Side-chain changes at the interface of a minibinder with THEM4

The target is the acyl-coenzyme A thioesterase THEM4 from Desulfoluna.

Target sequence: MGYRFDPPEVFREMDAQIVSFDAEKETIEVRFPVKRGYRNPMGAMQGGMVVAAMDNTFGPLTVLLGTTSVTTQLNTSFVKPVGRGESHVTVVARVTARSRRQIHMAAEVRNAQGEVAALGTASFLVLETRDPESA

Starting minibinder sequence: MRVRFRLSERNRRRAEKLLRRTARRVREARRRGDREGEERYLRMARMVAWLLGSPEAEEIWREVARERR

The predicted pose of the binder on its target:
Amino acid sequence: MGYRFDPPEVFREMDAQIVSFDAEKETIEVRFPVKRGYRNPMGAMQGGMVVAAMDNTFGPLTVLLGTTSVTTQLNTSFVKPVGRGESHVTVVARVTARSRRQIHMAAEVRNAQGEVAALGTASFLVLETRDPESA
Amino acid sequence: MRVRFRLSERNRRRAEKLLRRTARRVREARRRGDREGEERYLRMARMVAWLLGSPEAEEIWREVARERR
Repeated sequence: MGYRFDPPEVFREMDAQIVSFDAEKETIEVRFPVKRGYRNPMGAMQGGMVVAAMDNTFGPLTVLLGTTSVTTQLNTSFVKPVGRGESHVTVVARVTARSRRQIHMAAEVRNAQGEVAALGTASFLVLETRDPESA
Repeated sequence: MRVRFRLSERNRRRAEKLLRRTARRVREARRRGDREGEERYLRMARMVAWLLGSPEAEEIWREVARERR
């Protein structure tokens, strides 16, 4: 059992691996290897690449929940570096609030030891009204 | 091979419904000449079909992708 065609571009570019998805909890977990090209001269994962991992987790969550949206806010607090020896990060993202036209999300980025490296929030403007669910 | 991932039966059924709905949205956007909408729905459909991983889901994706002009 395995995938029969290449992953979507959002997962392929960073070699992302979906670890879990739960539509009822509106939560997704995605793992990203820390590629050598993501590192600064000190060997730590560049902050922009940490943000990219979060963004590449928020986006897929909105898609898998069936939402067409655009990002309107993205905020990140860096807690600790993802250091030279870290092979991967894991991002857990979840919906934290909804309104008629907006979805709000939070994410945690954890290093390979499970320690929080970054915290993020995002907001999305919903572009389309829901259609009635029919066959 | 990546880490294997399994959907619960309930999430699988939701994803299958989502895929069919998204494929319809591709065709609708194409008919009205909405190229940005069509591209957006094609990307959504690809992701959902990939998550499902079944031959049936892949065929749904390929059919709407093949119809692109």

Binding has not been measured, and every structure and outcome described here is a computational prediction.

1. The variant A49L/E58Q is computed to be unfavorable relative to the starting design. Binder A49, in helix 2, and E58, in helix 3, both originally lie against target F5, but the variant cannot be placed reliably on the target. Crowding by leucine and the loss of a negative charge are both possible causes, and neither change is kept.

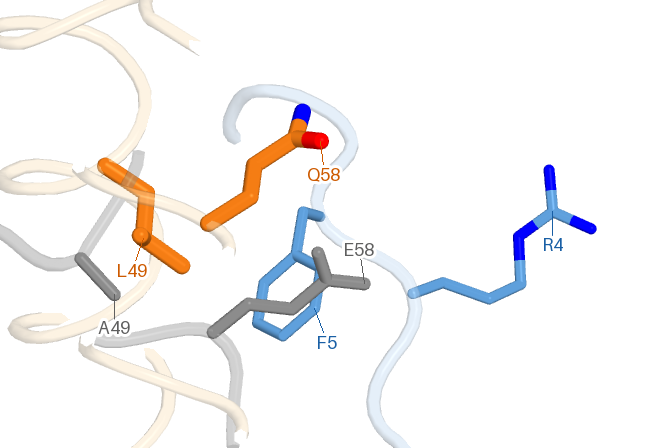
A49L/E58Q near target R4 and F5, with old side chains in gray, new ones in orange and target residues in blue. Only one of the repeated predictions is pictured each time, with dashes for its possible hydrogen bonds; the text goes by what most predictions agree on, which may be fewer bonds.

2. R40A/E58Q comes out behind the starting design in the prediction. It removes the helix 2 arginine that rests on target T68 and neutralizes the glutamate beside target F5. The resulting binding geometry is uncertain, and the loss cannot be assigned to either change.

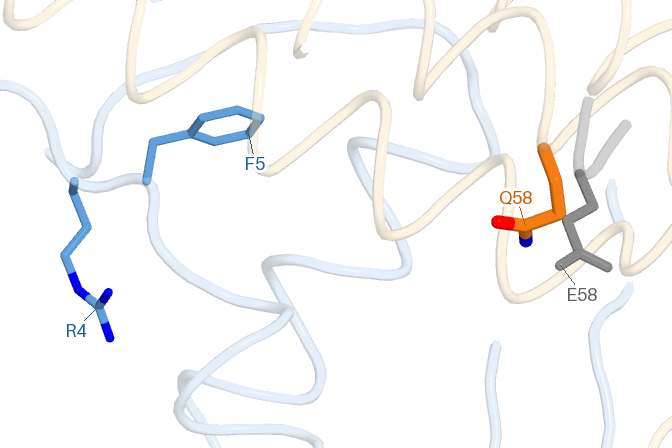
E58Q, shown with target R4 and F5.

3. On its own, E58D is predicted to be damaging. Aspartate keeps the charge of glutamate but is one methylene shorter, and the model no longer settles on a dependable arrangement of the complex. Charge alone therefore seems insufficient: the longer side chain may be needed to reach target F5, or may better support helix 3.

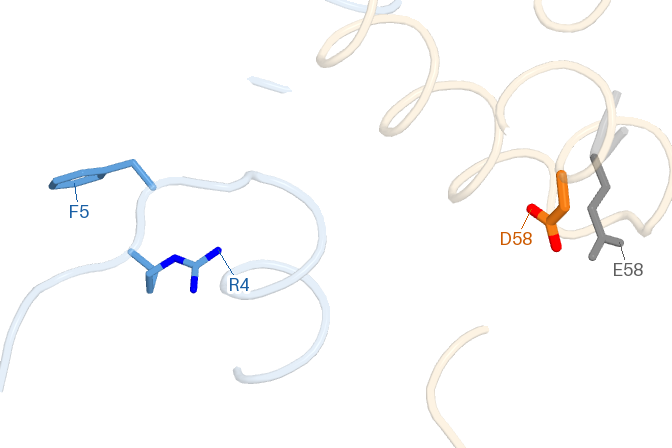
E58D beside target R4 and F5.

4. E58R is computed to be unfavorable, so the starting design remains the best design so far. Arginine is long enough to reach target F5, but it brings a positive charge into the vicinity of target R4. Together with the aspartate result, this suggests that both length and charge matter, although the variant's own contacts are too uncertain to confirm it.

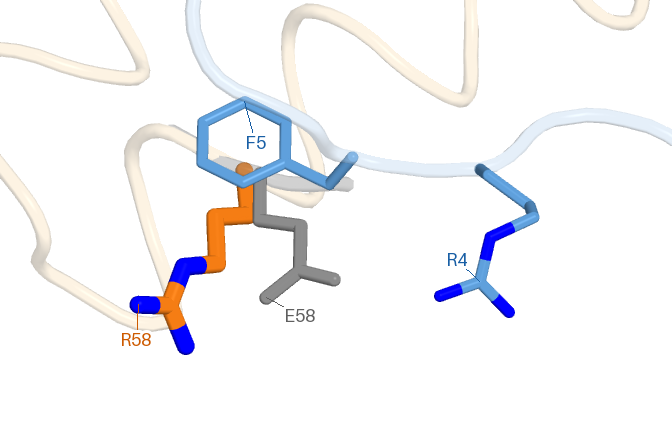
E58R in the vicinity of target R4 and F5.

5. With R25A/M47Y, the design comes out behind in the prediction. Binder R25, in helix 1, forms salt bridges with target E128 and D131, while M47, in helix 2, sits among target P8, F11, P60 and V63. A rigid tyrosine with a polar tip may suit this hydrophobic patch less well than flexible methionine. However, the salt bridges are removed at the same time, and no reliable model of the new interface emerges.

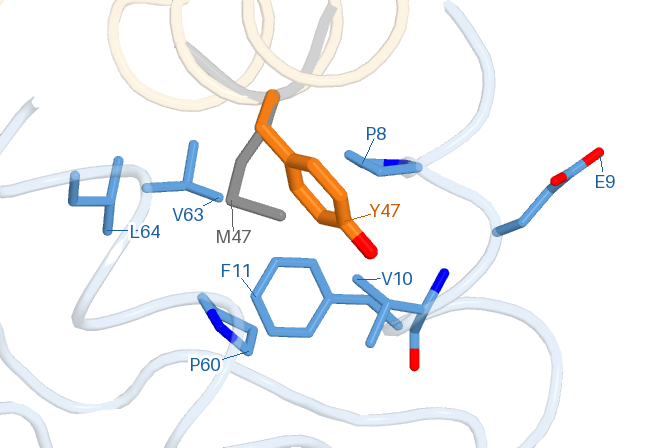
M47Y, with the variant superimposed on the earlier design's pose, among target P8, E9, V10, F11, P60, V63 and L64.

6. The helix 2 pair M44F/A49E is predicted to be damaging. In the starting design, binder M44 touches target V63 and binder A49 touches target F5. The variant's position on the target is poorly defined. Either a bulky ring at 44 or a carboxylate facing the target's aromatic ring could plausibly disturb these nonpolar contacts.

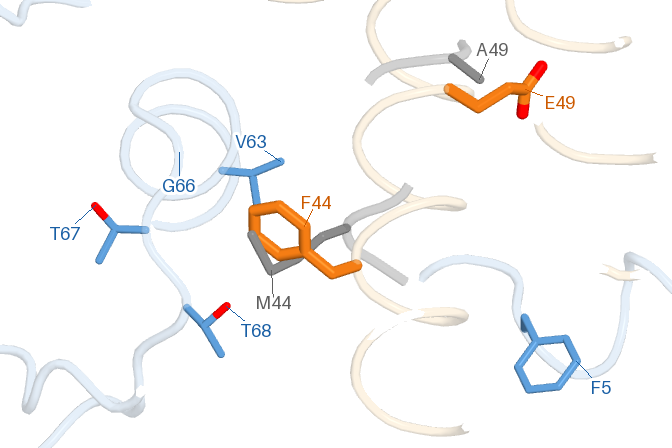
M44F/A49E with target F5, V63, G66, T67 and T68.

7. R25L is predicted to be tolerated, without a gain, and is not carried forward. Leucine gives up the salt bridges to target E128 and D131 and finds no lasting partner, while binder V3 loses contact with target Q17. These salt bridges appear to contribute little, as is common for ion pairs exposed to water.

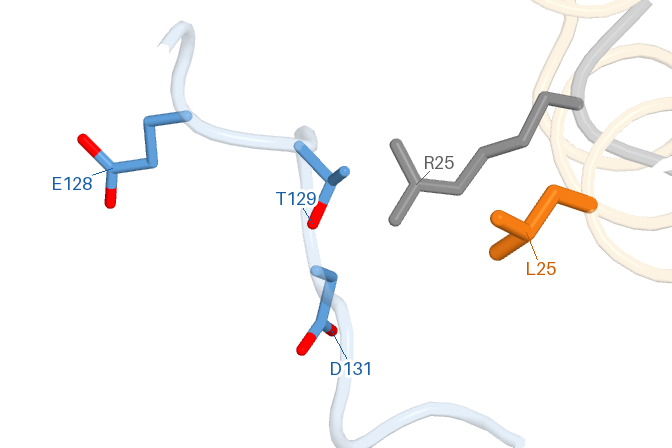
R25L near target E128, T129 and D131.

8. R6E/R46Y comes out ahead in the prediction and becomes the best design so far. In helix 2, binder R46 lies on target F5 and hydrogen-bonds to the backbone of target D6 and P7, but is close to the like charge of target R12. Tyrosine retains the F5 and D6 interactions, trades the P7 bond for packing against P8, and removes that charge. Elsewhere, binder M44 gains contact with target T68 and binder V3 loses target Q17. Relief of repulsion is a plausible explanation, but R6E in the N-terminal loop may contribute, even though neither residue there makes a persistent contact in this comparison.

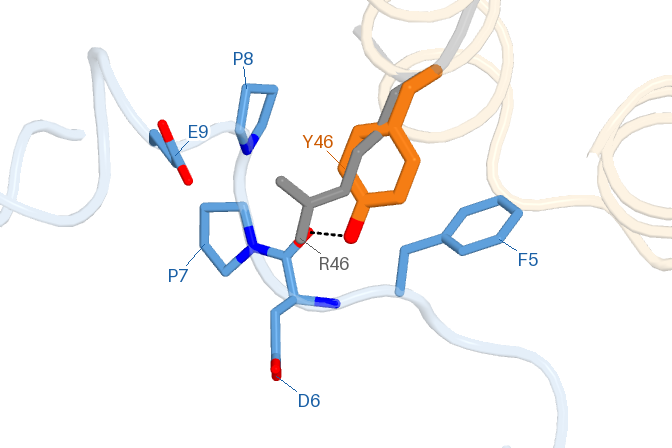
R46Y alongside target F5, D6, P7, P8 and E9.

9. Adding A15L/T22L in helix 1 is computed to be favorable, and both changes are carried forward. Binder L15 reaches target F21, giving that aromatic ring a hydrophobic partner where alanine makes no steady contact. Position 22 does not engage the target with either residue, although leucine generally favors a helix more than threonine does. The gain could reflect the new packing, a more stable helix, or both.

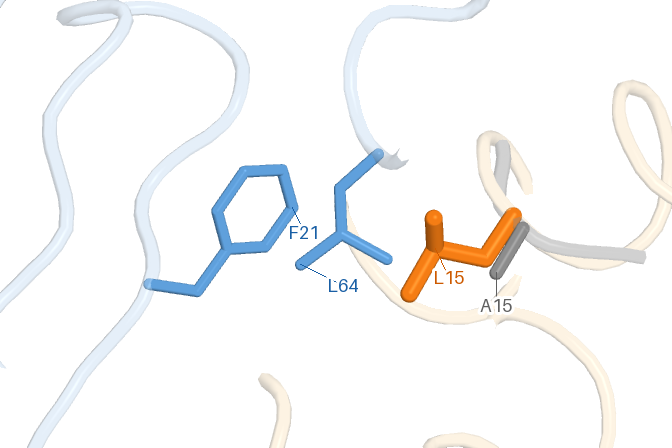
A15L with target F21 and L64.

10. L15F/E28D, in helix 1, is predicted to be damaging relative to the best design so far. Phenylalanine touches target L64 as well as F21, and binder D28 only grazes target E133, but binder N11 loses its hydrogen bond to the backbone of target A23. The larger ring may displace the helix, or aspartate may weaken it. Either way, the added contact does not yield a better design.

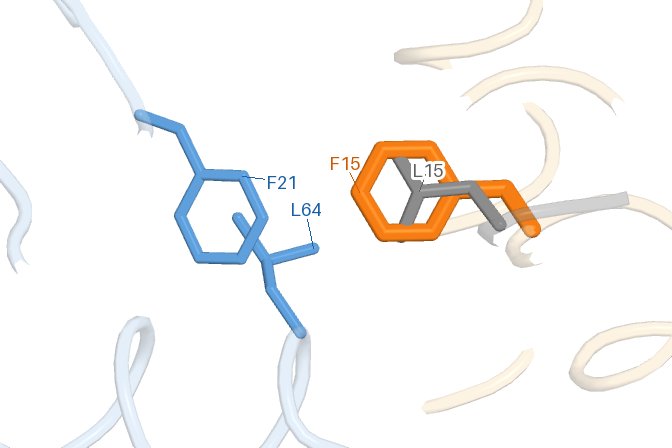
L15F next to target F21 and L64.

11. M1S/W50A comes out far behind in the prediction. Binder W50, in helix 2, spans target F5, P7, P8, F11 and I18, whereas alanine reaches only F5. Binder Y46 and M47 also lose their contacts with target P8 and L64, respectively, although binder L51 gains one with target I18. Since the binder's first residue has no stable contact before or after, removal of the indole from this hydrophobic pocket is the likelier cause, though it is not tested alone.

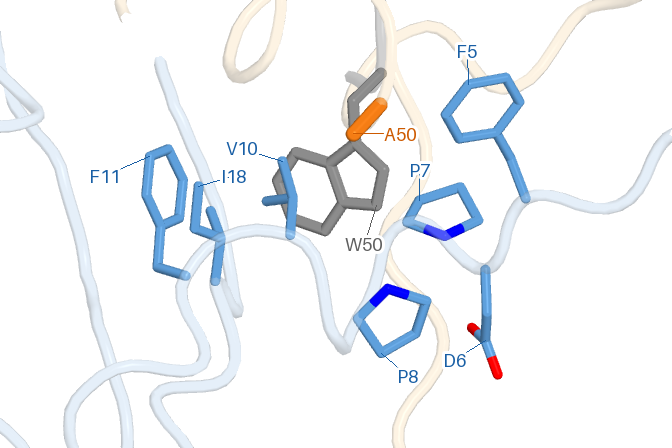
W50A amid target F5, P7, P8, F11 and I18.

12. The single change N11S is predicted to be advantageous and joins the best design so far. At this helix 1 position, asparagine hydrogen-bonds to the backbone of target F21 and A23, and serine keeps only the A23 bond. In exchange, binder E6 forms a backbone-to-backbone hydrogen bond with target V19, binder L7 meets target F21, and binder L15 extends to target L64. The smaller side chain probably lets the neighboring loop settle against the target's strand.

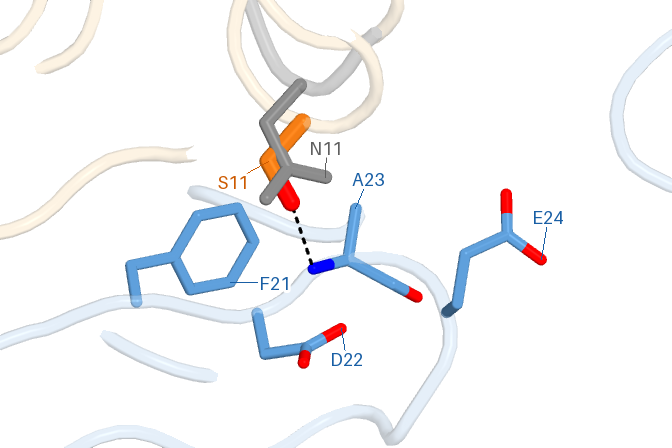
N11S beside target F21, D22, A23 and E24.

13. S8T/L51V comes out level in the prediction and is not retained. Binder position 8, in the loop, has no regular target partner with either residue. In helix 2, L51 touches target I18, F21 and L64, while the shorter valine keeps only L64. The full reach of leucine thus appears dispensable.

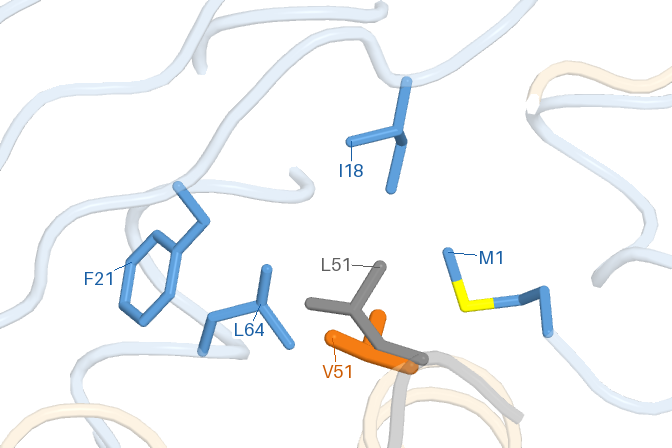
L51V with target M1, I18, F21 and L64.

14. V64A/A65V is computed to be neutral, leaving the best design so far unchanged. Both binder positions lie in helix 3 and make no sustained contact with the target before or after, which is consistent with the lack of effect from exchanging these small nonpolar side chains.

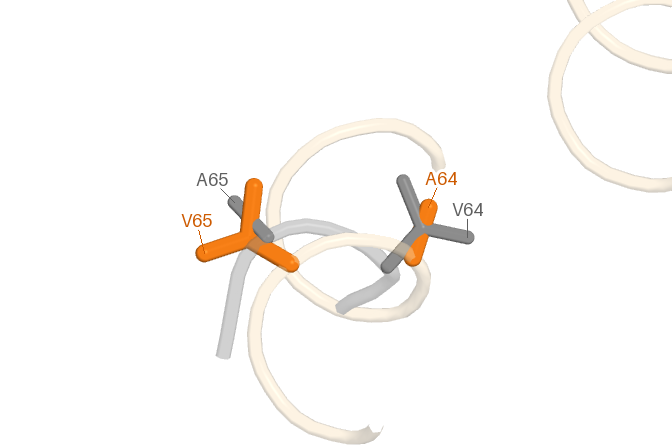
V64A/A65V on the binder, with no target residue near enough to be drawn.

15. S8T/W61Y is predicted to be tolerated but is not adopted. Tyrosine in helix 3 rests against target F5 as tryptophan does, so a smaller aromatic ring seems adequate there. Binder T8 again has no steady partner. The backbone bond from binder E6 to target V19 and the contact of binder M47 with target F11 both disappear without an evident net cost.

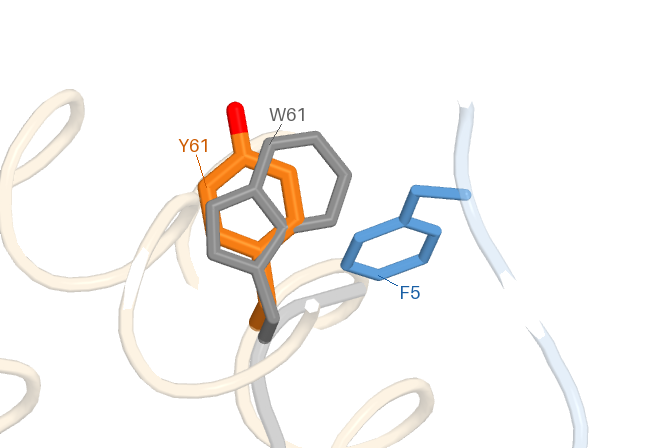
W61Y next to target F5.

16. For F5V/R10T, the prediction is essentially unchanged, and neither change is kept. The binder's own F5, in the loop, lies along target I18, V19, S20 and F21, of which valine retains I18 and S20. In helix 1, threonine still touches target E24 but cannot form the salt bridge that arginine makes. Neither the ring nor the ion pair appears essential.

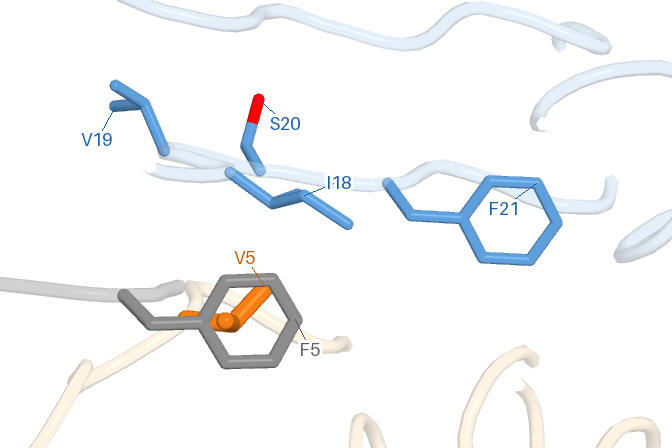
Binder change F5V along target I18, V19, S20 and F21.

17. S11L/E58Q is computed to be strongly unfavorable. Leucine replaces the hydrogen bond to the backbone of target A23 with packing against target F21. Binder E6 loses its backbone bond to target V19, and binder L7 and R10 lose their packing against target F21 and E24, respectively. Binder Q58 stays on target F5, and binder R62 gains a contact with target Y3. The losses cluster around position 11, suggesting that leucine pushes the loop away, but E58Q also occurs in earlier unfavorable variants and may share responsibility.

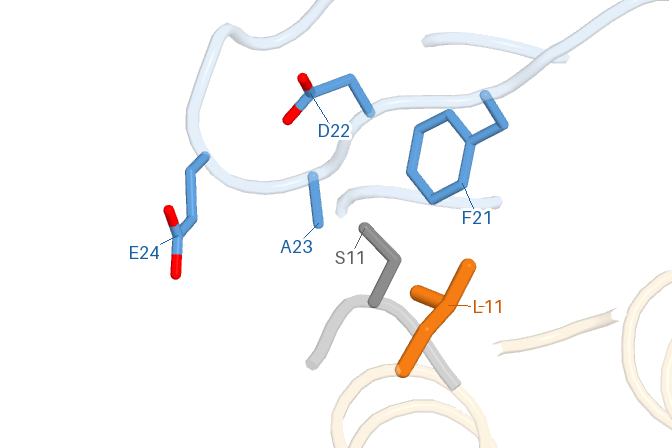
S11L near target F21, D22, A23 and E24.

18. Binder F5V alone is predicted to be tolerated, with no advantage over the best design so far. Valine again keeps target I18 and S20 and gives up V19 and F21. This suggests that the neutral result of variant 16 does not conceal large opposing effects of its two changes.

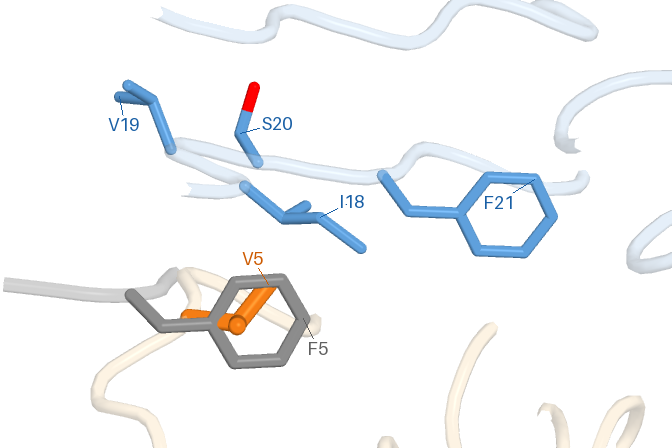
Binder change F5V, shown with target I18, V19, S20 and F21.

The best design overall is variant 12, which carries R6E/N11S/A15L/T22L/R46Y. It comes out far ahead of the starting design in the prediction, and its interface is modelled with confidence.

Final sequence: MRVRFELSERSRRRLEKLLRRLARRVREARRRGDREGEERYLRMAYMVAWLLGSPEAEEIWREVARERR

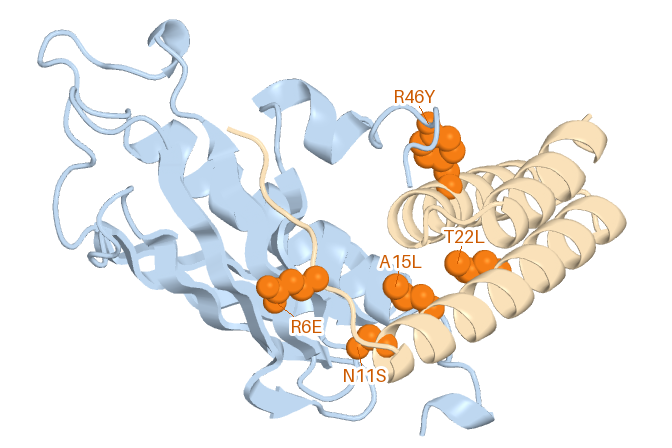
The whole final complex, with the target in pale blue, the binder in pale orange and side chains that differ from the start as orange spheres.

The predictions favor a hydrophobic center on binder helix 2, with W50 and M47 covering the target surface formed by F5, P7, P8, F11, I18, P60, V63 and L64. Around it, they favor an uncharged aromatic residue at binder position 46, against target F5 and P8, and leucine at 15, against target F21 and L64, although each arrives together with a second change. Binder position 11 is best served by a small hydrogen-bonding residue, serine, which appears to let the loop backbone pair with target V19 and F21. At binder position 58, glutamate is preferred to aspartate or arginine.

The predictions are permissive toward the salt bridges of binder R10 and R25, and accept valine at 5 or 51 and tyrosine at 61. On the evidence of paired changes, they argue most strongly against truncating W50 or placing a bulky hydrophobic residue at 11. They also advise caution with aromatic rings at 15, 44 and 47, and with larger side chains in place of A49.